Scientist: Let's start with what we have. The target is a lipocalin-like domain-containing protein from Flammeovirgaceae, and the binder is a 77-residue minibinder.

Target sequence: MKNFIATISLLVFIYFLNGCNPQGKSGDENVQVASMSEGKDLQHVAGTWKLTKYKYGTDSIYSDWPDDLMTKIKLITDSHFTWVSYDNKNVIGSGGGTYAFDGANYTEHIHFFEDEEVDLTGTSASFQIRFDGNTLYQSGYTKEYELDPESLEYVLKDSTWLEEIWERI

Starting binder sequence: MTKEEKIEAVRERFEKEIAETEDKEEKRFLEHAKDVFIFKLEQADENITQEEVDDIAGPESPSYQLFRELFEIHRYR

This is the structural model for those sequences.
């Protein structure tokens, strides 16, 4: 059985343009407590995270991420992220850049990305994130892009839902 | 066949596949798959059978199919 067609999958953008500046007051001095999403959420997302479980497409049950085949770690600082996938010998892939996080929407701005055929640098990938202690739940669509020969821009071809569970290590 | 001869046959299969593949991403997949599955076979019992080799590193094996799925998922995140 050859389900060989793993067409190139690209990162999923789910845009919620939350143009949520707290618009409480128009005075410079009059600031009320508004959202609690800023500094604390950035501090909470920072860490070294290891991918442990996933659901792909229409899967109804999480599968274990099999470390004996591939390990994936994401390092997030106060301002930057990088992920690396590796096996027992080699780096399989890596990407990184800066990020924005508003307490639920996590957007990665890709500055470097190890893929010679698809250049995602200068693009963004958005996910929904929530925390439960040292566990991070991330979800979003993986999207496939292809070069449109007429516009010379990458256009969305397909998307697949992905849910991930990361553990702080 | 000895364990070492069985492993060499798997390595030759991968090397032939890699040489015959023109798509750069499929070639990358095959290079990584070769390294992963050769390493797994090296950890196996010295008396490993051909059935066990096929179950570990065959193109239809669950682990091989899973590695292909992970390789597609990981590539862009």
């Amino acid at each position: 059985m050859k389900n060989f067609i793993a067409t190139i999958s690209l990162l999923v953008f789910i845009y919620f343009l939350n143009g949520c500046n707290p618009q409480g007051k128009s005075g410079d001095e009059n600031v009320q407590v508004a959202s609690m999403s800023e500094g604390k959420d950035l501090q909470h997302v920072a860490g070294t995270w290891k991918l442990t479980k996933y659901k792909y497409g229409t899967d109804s049950i999480y599968s274990d991420w099999p470390d004996d085949l591939m390990t994936k770690i994401k390092l997030i600082t106060d301002s930057h992220f990088t992920w690396v996938s590796y096996d027992n010998k080699n780096v399989i892939g890596s990407g990184g850049g800066t990020y924005a996080f508003d307490g639920a929407n996590y957007t990665e701005h890709i500055h470097f990305f190890e893929d010679e055929e698809v250049d995602l640098t200068g693009t963004s990938a958005s996910f929904q994130i929530r925390f439960d202690g040292n566990t991070l739940y991330q979800s979003g669509y993986t999207k496939e892009y292809e070069l449109d020969p007429e516009s010379l821009e990458y256009v969305l071809k397909d998307s697949t839902w992905l849910e991930e569970i990361w553990e702080r290590i | 066949m000895t364990k070492e001869e069985k492993i060499e046959a798997v390595r030759e299969r991968f090397e032939k596949e890699i040489a015959e593949t023109e798509d750069k991403e499929e070639k990358r997949f095959l290079e990584h798959a070769k390294d992963v599955f050769i390493f797994k076979l090296e950890q196996a019992d010295e008396n490993i059978t051909q059935e066990e080799v096929d179950d570990i590193a065959g193109p239809e094996s669950p682990s091989y199919q899973l590695f292909r799925e992970l390789f597609e998922i990981h590539r862009y995140r």

How does the starting design sit on the target?

Colleague: Two binder helices do most of the work. On helix 2, Phe37 and Lys40 lie against the target's Leu69, Lys40 also forms a salt bridge with the target's Asp68, and Asp35 hydrogen-bonds to its Asn90. On helix 4, Leu66, Phe67, Leu70, Phe71 and His74 cover a largely greasy patch that includes the target's Pro66, Leu69, Met70 and Ile92. At the binder's C-terminal end, the backbone of Arg77 hydrogen-bonds to the target's Lys72 and Trp83. The structures are computed, and so is the direction of every binding change we discuss; no measurement has confirmed either.

Scientist: So each variant is compared with the parent, the best design so far. Take R77K first. Does it render the binder less effective at binding the target?

Colleague: Yes, much less effective, by prediction. In the parent, Arg77 makes those two backbone hydrogen bonds and its side chain rests on the target's Thr142 and Leu162. With Lys77 the model no longer settles on a reliable docked arrangement, so there are no new contacts to read. Positive charge is kept, so charge alone doesn't explain the loss. The parent stays as it is.

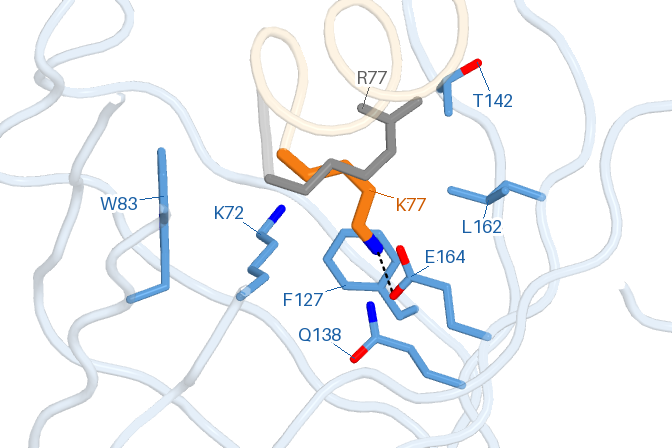
Close-up of R77K, with the old side chain in gray, the new one in orange and target residues in blue, including Lys72, Trp83 and Leu162. In every panel, a dashed line is a polar contact in that particular model; a bond that most other predictions lack is treated as absent in the text.

Scientist: Next is F71L, in the middle of helix 4. What does it do to the binding of the binder?

Colleague: It is predicted to impair binding severely. Phe71 lies against the target's Ile92, while the Leu71 variant has no dependable predicted pose. Leucine is still greasy but smaller and not aromatic, so the likely inference is that this spot needs more bulk or an aromatic ring. Phe71 stays.

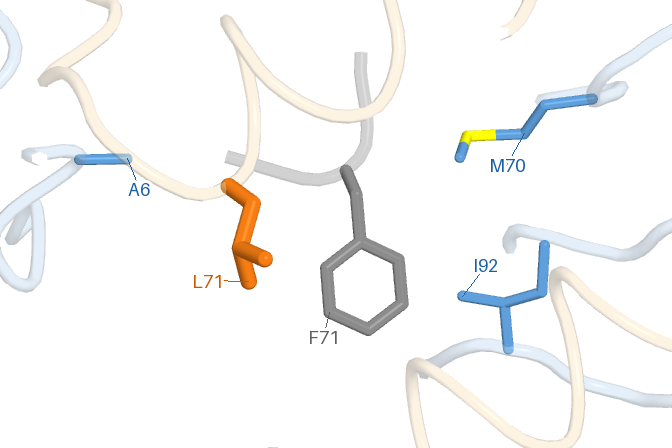
Close-up of F71L laid onto the earlier design's pose, with the target's Met70 and Ile92 shown.

Scientist: Over to helix 2, then. Classify the effect of D35F on interface affinity: enhancing, neutral or detrimental?

Colleague: Detrimental, and strongly so, in the predictions. Asp35 hydrogen-bonds to the target's Asn90. Phenylalanine can't replace that bond with its side chain, and the model finds no convincing way to dock the variant. A bulky greasy group probably suits this polar loop poorly. Asp35 is kept.

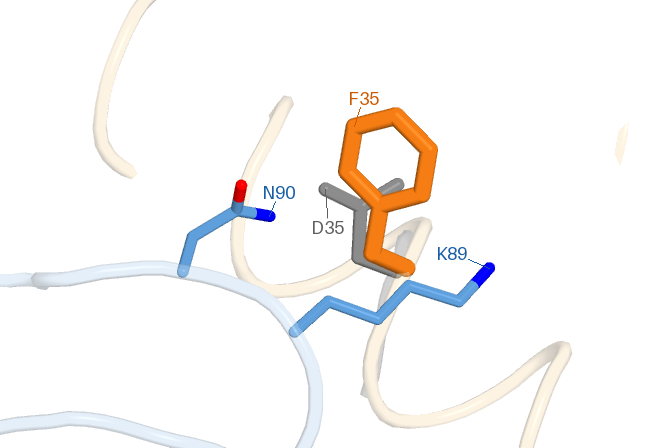
Close-up of D35F laid onto the earlier design's pose, with the target's Lys89 and Asn90 shown.

Scientist: How does predicted binding shift, if at all, with the L70V variant?

Colleague: It shifts sharply downward. Leu70 touches the target's Tyr54, Trp65 and Pro66. Valine is also greasy but shorter, and with it the predicted complex loses its definition. My inference is that the shorter side chain fills this pocket less well. The parent is unchanged.

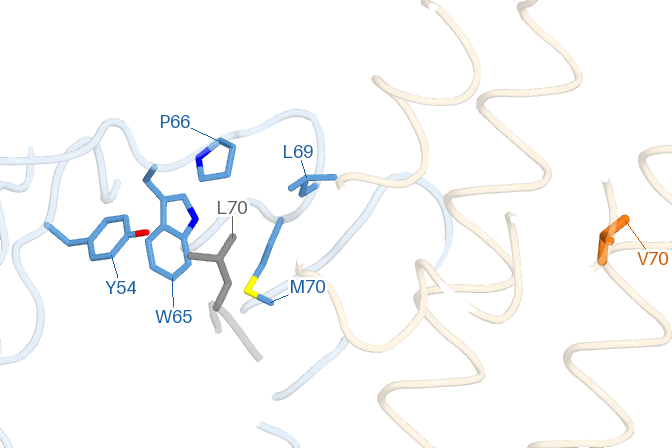
Close-up of L70V laid onto the earlier design's pose, with the target's Tyr54, Trp65 and Pro66 among the residues shown.

Scientist: Could L66M, one turn earlier on the same helix, boost the avidity of the binder for the target?

Colleague: No, it is predicted to weaken binding by a wide margin. Leu66 contacts the target's Pro66 and Leu69, whereas Met66 keeps only Pro66. The binder also moves in the model: Phe67 and Phe71 both lose the target's Ile92, and Tyr76 loses its Phe113. Methionine is greasy too, so the trouble is probably one of shape rather than polarity. Leu66 remains.

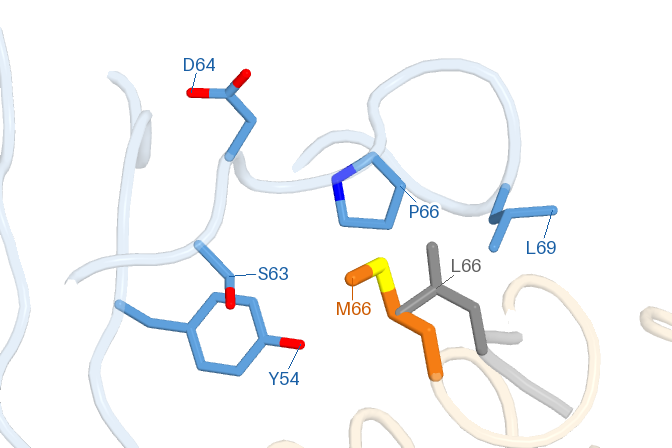
Close-up of L66M, with the target's Pro66 and Leu69 among the residues shown.

Scientist: Back to the C-terminal end with R77M. Does it undermine what the parent already does well against the target?

Colleague: Yes, the prediction is that it undermines it badly. Met77 reaches the target's Leu162 and Glu164, but the backbone hydrogen bonds to Lys72 and Trp83 are gone. The binder shifts, bringing Asp23, Lys24 and Glu25 into contact with the target's Asp115 or Glu117. In exchange, Asp35 loses Asn90, Phe39 loses Asn88 and Lys40 loses its packing on Leu69. The new contacts apparently don't make up for the old ones. Arg77 stays.

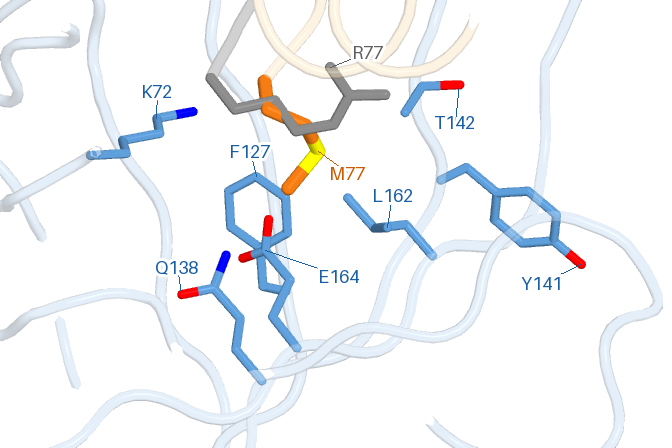
Close-up of R77M, with the target's Lys72, Leu162 and Glu164 among the residues shown.

Scientist: What about H32T on helix 2? Does it render the binder less effective?

Colleague: Yes, far less effective, as modelled. His32 lies against the target's Ile92. Threonine is smaller and has no ring, and the variant yields no trustworthy pose. Lost reach is a plausible cause, though there are no new contacts to test that against. His32 is retained.

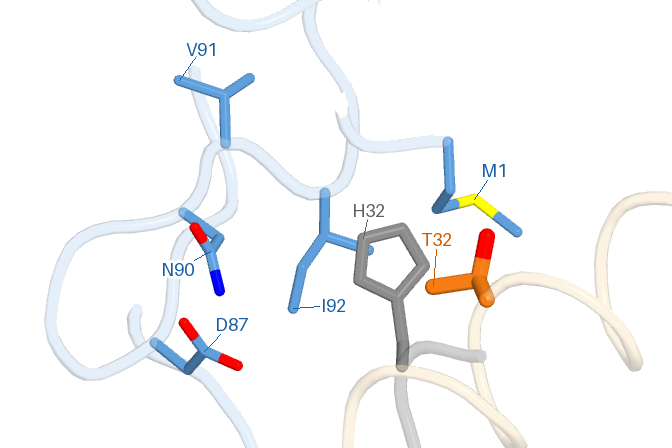
Close-up of H32T, with the target's Asp87, Asn90 and Ile92 among the residues shown.

Scientist: Explain what F67M does to the binding of the binder.

Colleague: It is expected to leave binding about unchanged. Phe67 spans the target's Leu69, Met70 and Ile92, and Met67 keeps only Leu69. Phe37 and Lys40 also lose Leu69. Against that, His32 gains a hydrogen bond to the target's Asp87, His74 gains one to its Lys72, and Ser63 now touches Leu69. These gains and losses may roughly cancel. With no improvement, the substitution isn't carried forward.

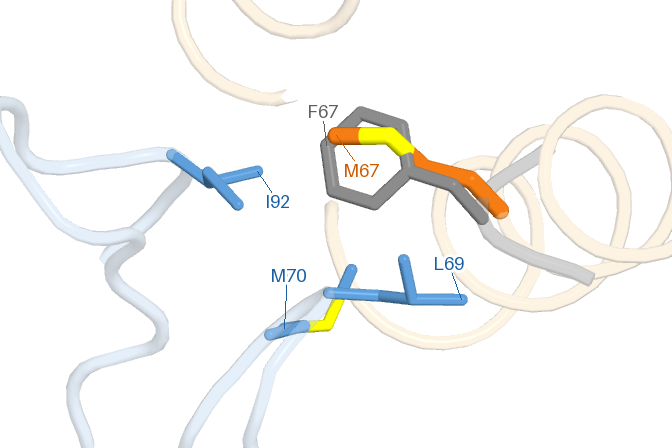
Close-up of F67M, with the target's Leu69, Met70 and Ile92 shown.

Scientist: Position 70 again, now with a charge: L70R. Enhancing, neutral or detrimental for interface affinity?

Colleague: Detrimental, by a large predicted margin. Arginine puts a long, positively charged side chain where Leu70 met the target's Tyr54, Trp65 and Pro66, and no credible docked pose comes out. A charge is probably costly in such a greasy setting. Leu70 stays.

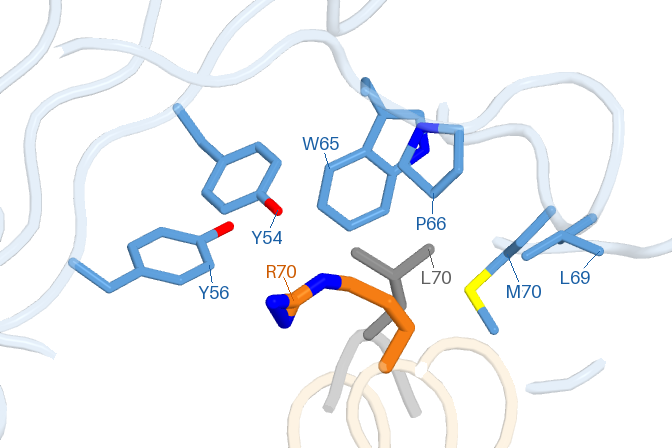
Close-up of L70R, with the target's Tyr54, Trp65 and Pro66 among the residues shown.

Scientist: And F67E? How does predicted binding shift, if at all?

Colleague: Downward, and steeply. Glutamate swaps a greasy ring for a negative charge facing the target's Leu69, Met70 and Ile92. The model can't place the variant with any certainty, which fits the idea that this patch disfavors charge. Phe67 is kept.

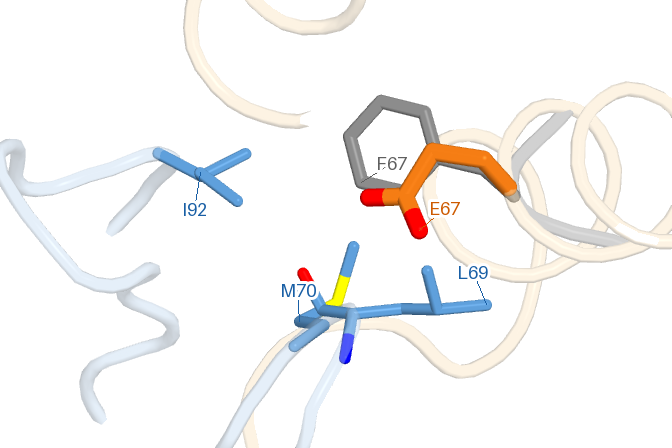
Close-up of F67E laid onto the earlier design's pose, with the target's Leu69, Met70 and Ile92 shown.

Scientist: Could H74Y boost the avidity of the binder?

Colleague: No, the prediction is a heavy loss of binding. His74 sits among the target's Met70, Trp83, Ser85 and Ile92 and hydrogen-bonds to Ser85. Tyrosine is aromatic and can also hydrogen-bond, but it is larger, and the predicted docking falls apart. Crowding is a possible reason, not one the contacts can show. His74 stays.

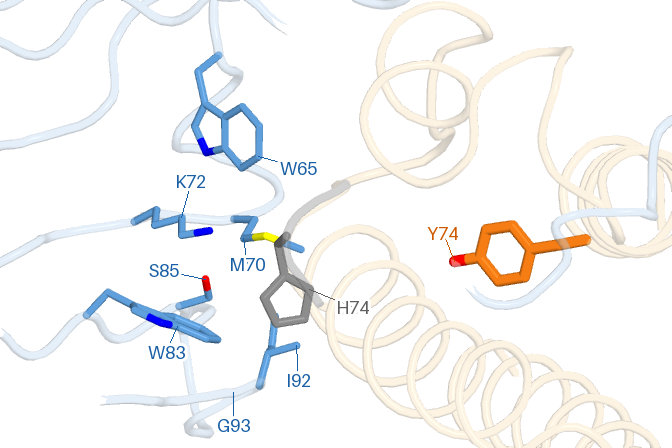
Close-up of H74Y laid onto the earlier design's pose, with the target's Met70, Trp83, Ser85 and Ile92 among the residues shown.

Scientist: Position 71 again, this time F71W. Does it undermine what the parent already does well?

Colleague: No, it is predicted to build on it, with a clear improvement. Trp71 keeps the contact with the target's Ile92. Nearby, Glu69 gains a hydrogen bond to Tyr54 and a contact with Tyr56, and Ile73 gains Trp65. The larger aromatic ring seems to suit this position. F71W is carried forward, so the parent now has Trp71.

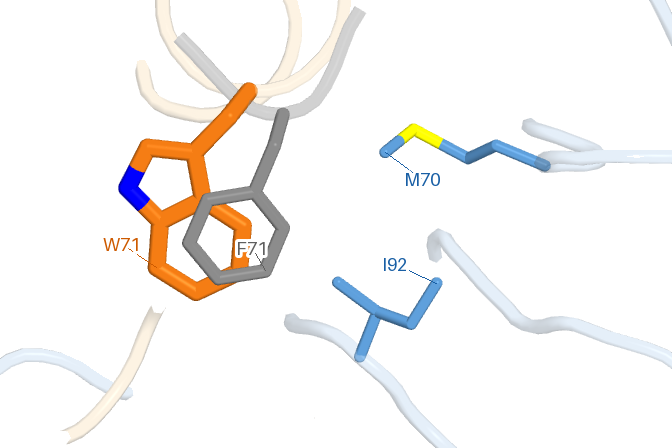
Close-up of F71W, with the target's Met70 and Ile92 shown.

Scientist: On that new parent, does S63N, near the start of helix 4, render the binder less effective?

Colleague: No, more effective, according to the prediction, and again clearly. Ser63 only grazes the target's Leu69, while the longer Asn63 rests against it. On helix 2, His32 gains a hydrogen bond to Asp87 and a contact with Asn90, and Asp35 gains Lys89. Glu69 gives up its contacts with Tyr54 and Tyr56, and Lys24 loses Glu117. The extra reach at 63 probably helps. The parent now carries both F71W and S63N.

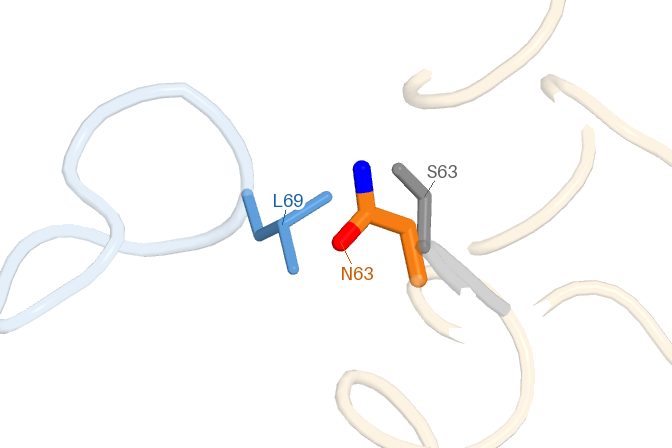
Close-up of S63N, with the target's Leu69 shown.

Scientist: With the parent changed, L66M comes up again. What does it do to binding here?

Colleague: It is predicted to impair binding greatly in this background too. Met66 again keeps the target's Pro66 and loses Leu69, and the binder shifts. His32 loses Asn90, Asp35 loses both Lys89 and Asn90, and Asp23 moves close to Glu117, where two negative charges should repel. Leucine's shape still appears the better fit. Leu66 stays.

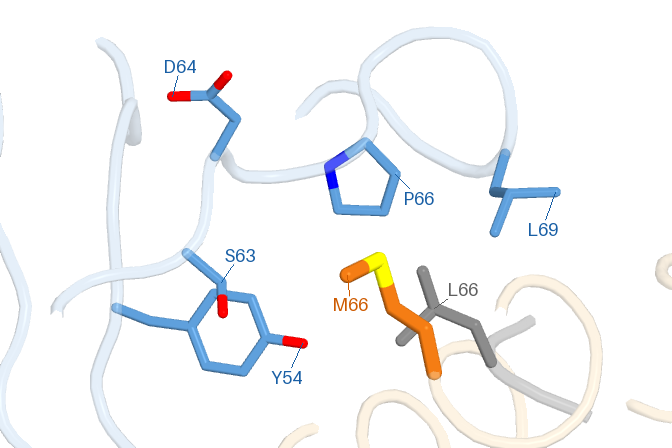
Close-up of L66M in the later parent, with the target's Pro66 and Leu69 among the residues shown.

Scientist: Classify F67A for interface affinity: enhancing, neutral or detrimental?

Colleague: Detrimental, with a large predicted drop. Ala67 scarcely reaches the target's Leu69 and misses Met70 and Ile92 altogether. Lys40 and Asn63 lose their packing on Leu69 as well. The simplest inference is that too little side chain is left to cover the patch. Phe67 remains.

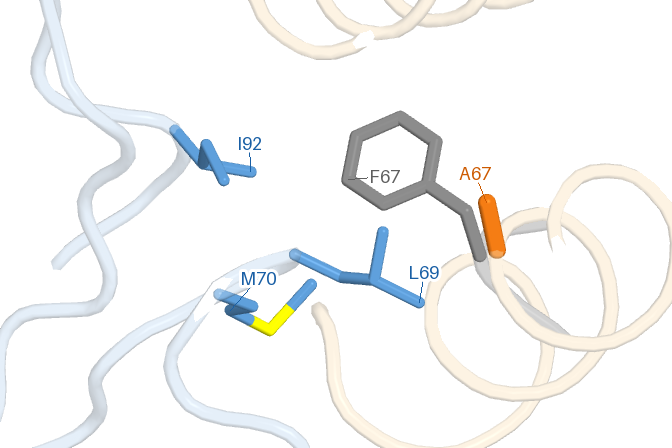
Close-up of F67A, with the target's Leu69, Met70 and Ile92 shown.

Scientist: And F67Y, which keeps the ring? How does predicted binding shift, if at all?

Colleague: It shifts downward, plainly but less drastically than with alanine. Tyr67 holds on to the target's Leu69 and Met70 but loses Ile92. The pose moves, and His74 loses its contacts with Tyr56 and Lys72, while Glu69 regains Tyr54 and Tyr56. The added hydroxyl is probably unwelcome against this greasy patch. The parent keeps Phe67.

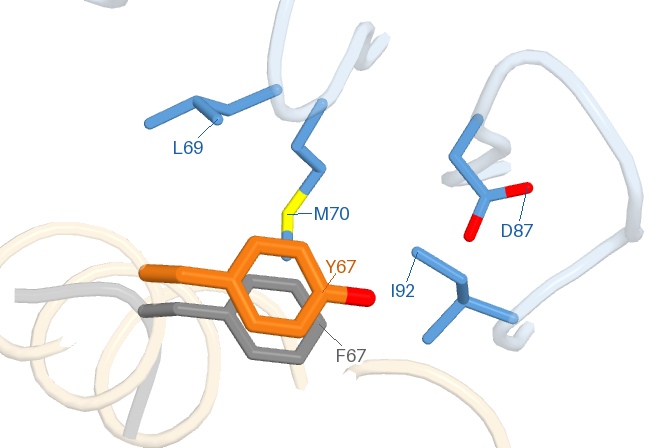
Close-up of F67Y, with the target's Leu69, Met70 and Ile92 among the residues shown.

Scientist: Which design is best overall, then?

Colleague: The parent with F71W and S63N, predicted to bind far better than the starting design. Whether it truly binds is unknown.

Final binder sequence: MTKEEKIEAVRERFEKEIAETEDKEEKRFLEHAKDVFIFKLEQADENITQEEVDDIAGPESPNYQLFRELWEIHRYR

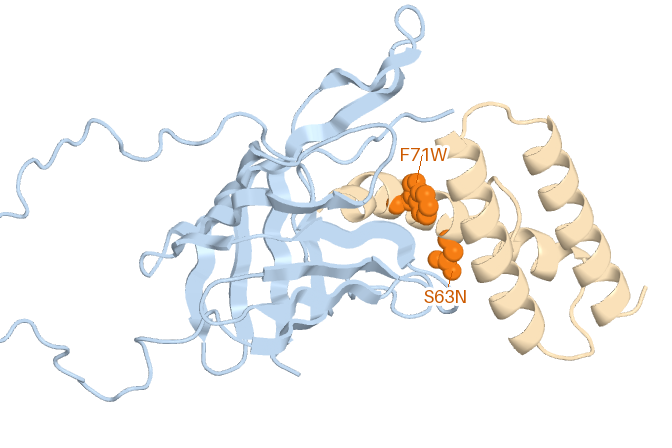
The whole final complex, with the target in pale blue, the binder in pale orange and the side chains that differ from the start as orange spheres.

Scientist: What does this target want from a binder?

Colleague: The predictions favor a greasy, closely fitted helix 4 over the target's Pro66, Leu69, Met70 and Ile92. At 71 they favor a large aromatic, with tryptophan above phenylalanine and leucine well below. At 67, phenylalanine is the safe choice: methionine came out level in the starting background, tyrosine is predicted to be worse, and alanine or glutamate far worse. Positions 66 and 70 favor leucine; methionine at 66, and valine or arginine at 70, all fare badly in the predictions. At 63, asparagine's added reach towards Leu69 looks useful.

Around that core, the predictions favor keeping His32 and Asp35 near the target's 87–92 stretch, His74 beside Met70 and Ser85, and Arg77 at the C-terminal end, where neither lysine nor methionine substitutes well. Why Arg77 matters so much is less clear, as is the exact fault of tyrosine at 74. The things to avoid are charge in the greasy patch, side chains too short to fill it, and the assumption that one greasy residue can stand in for another.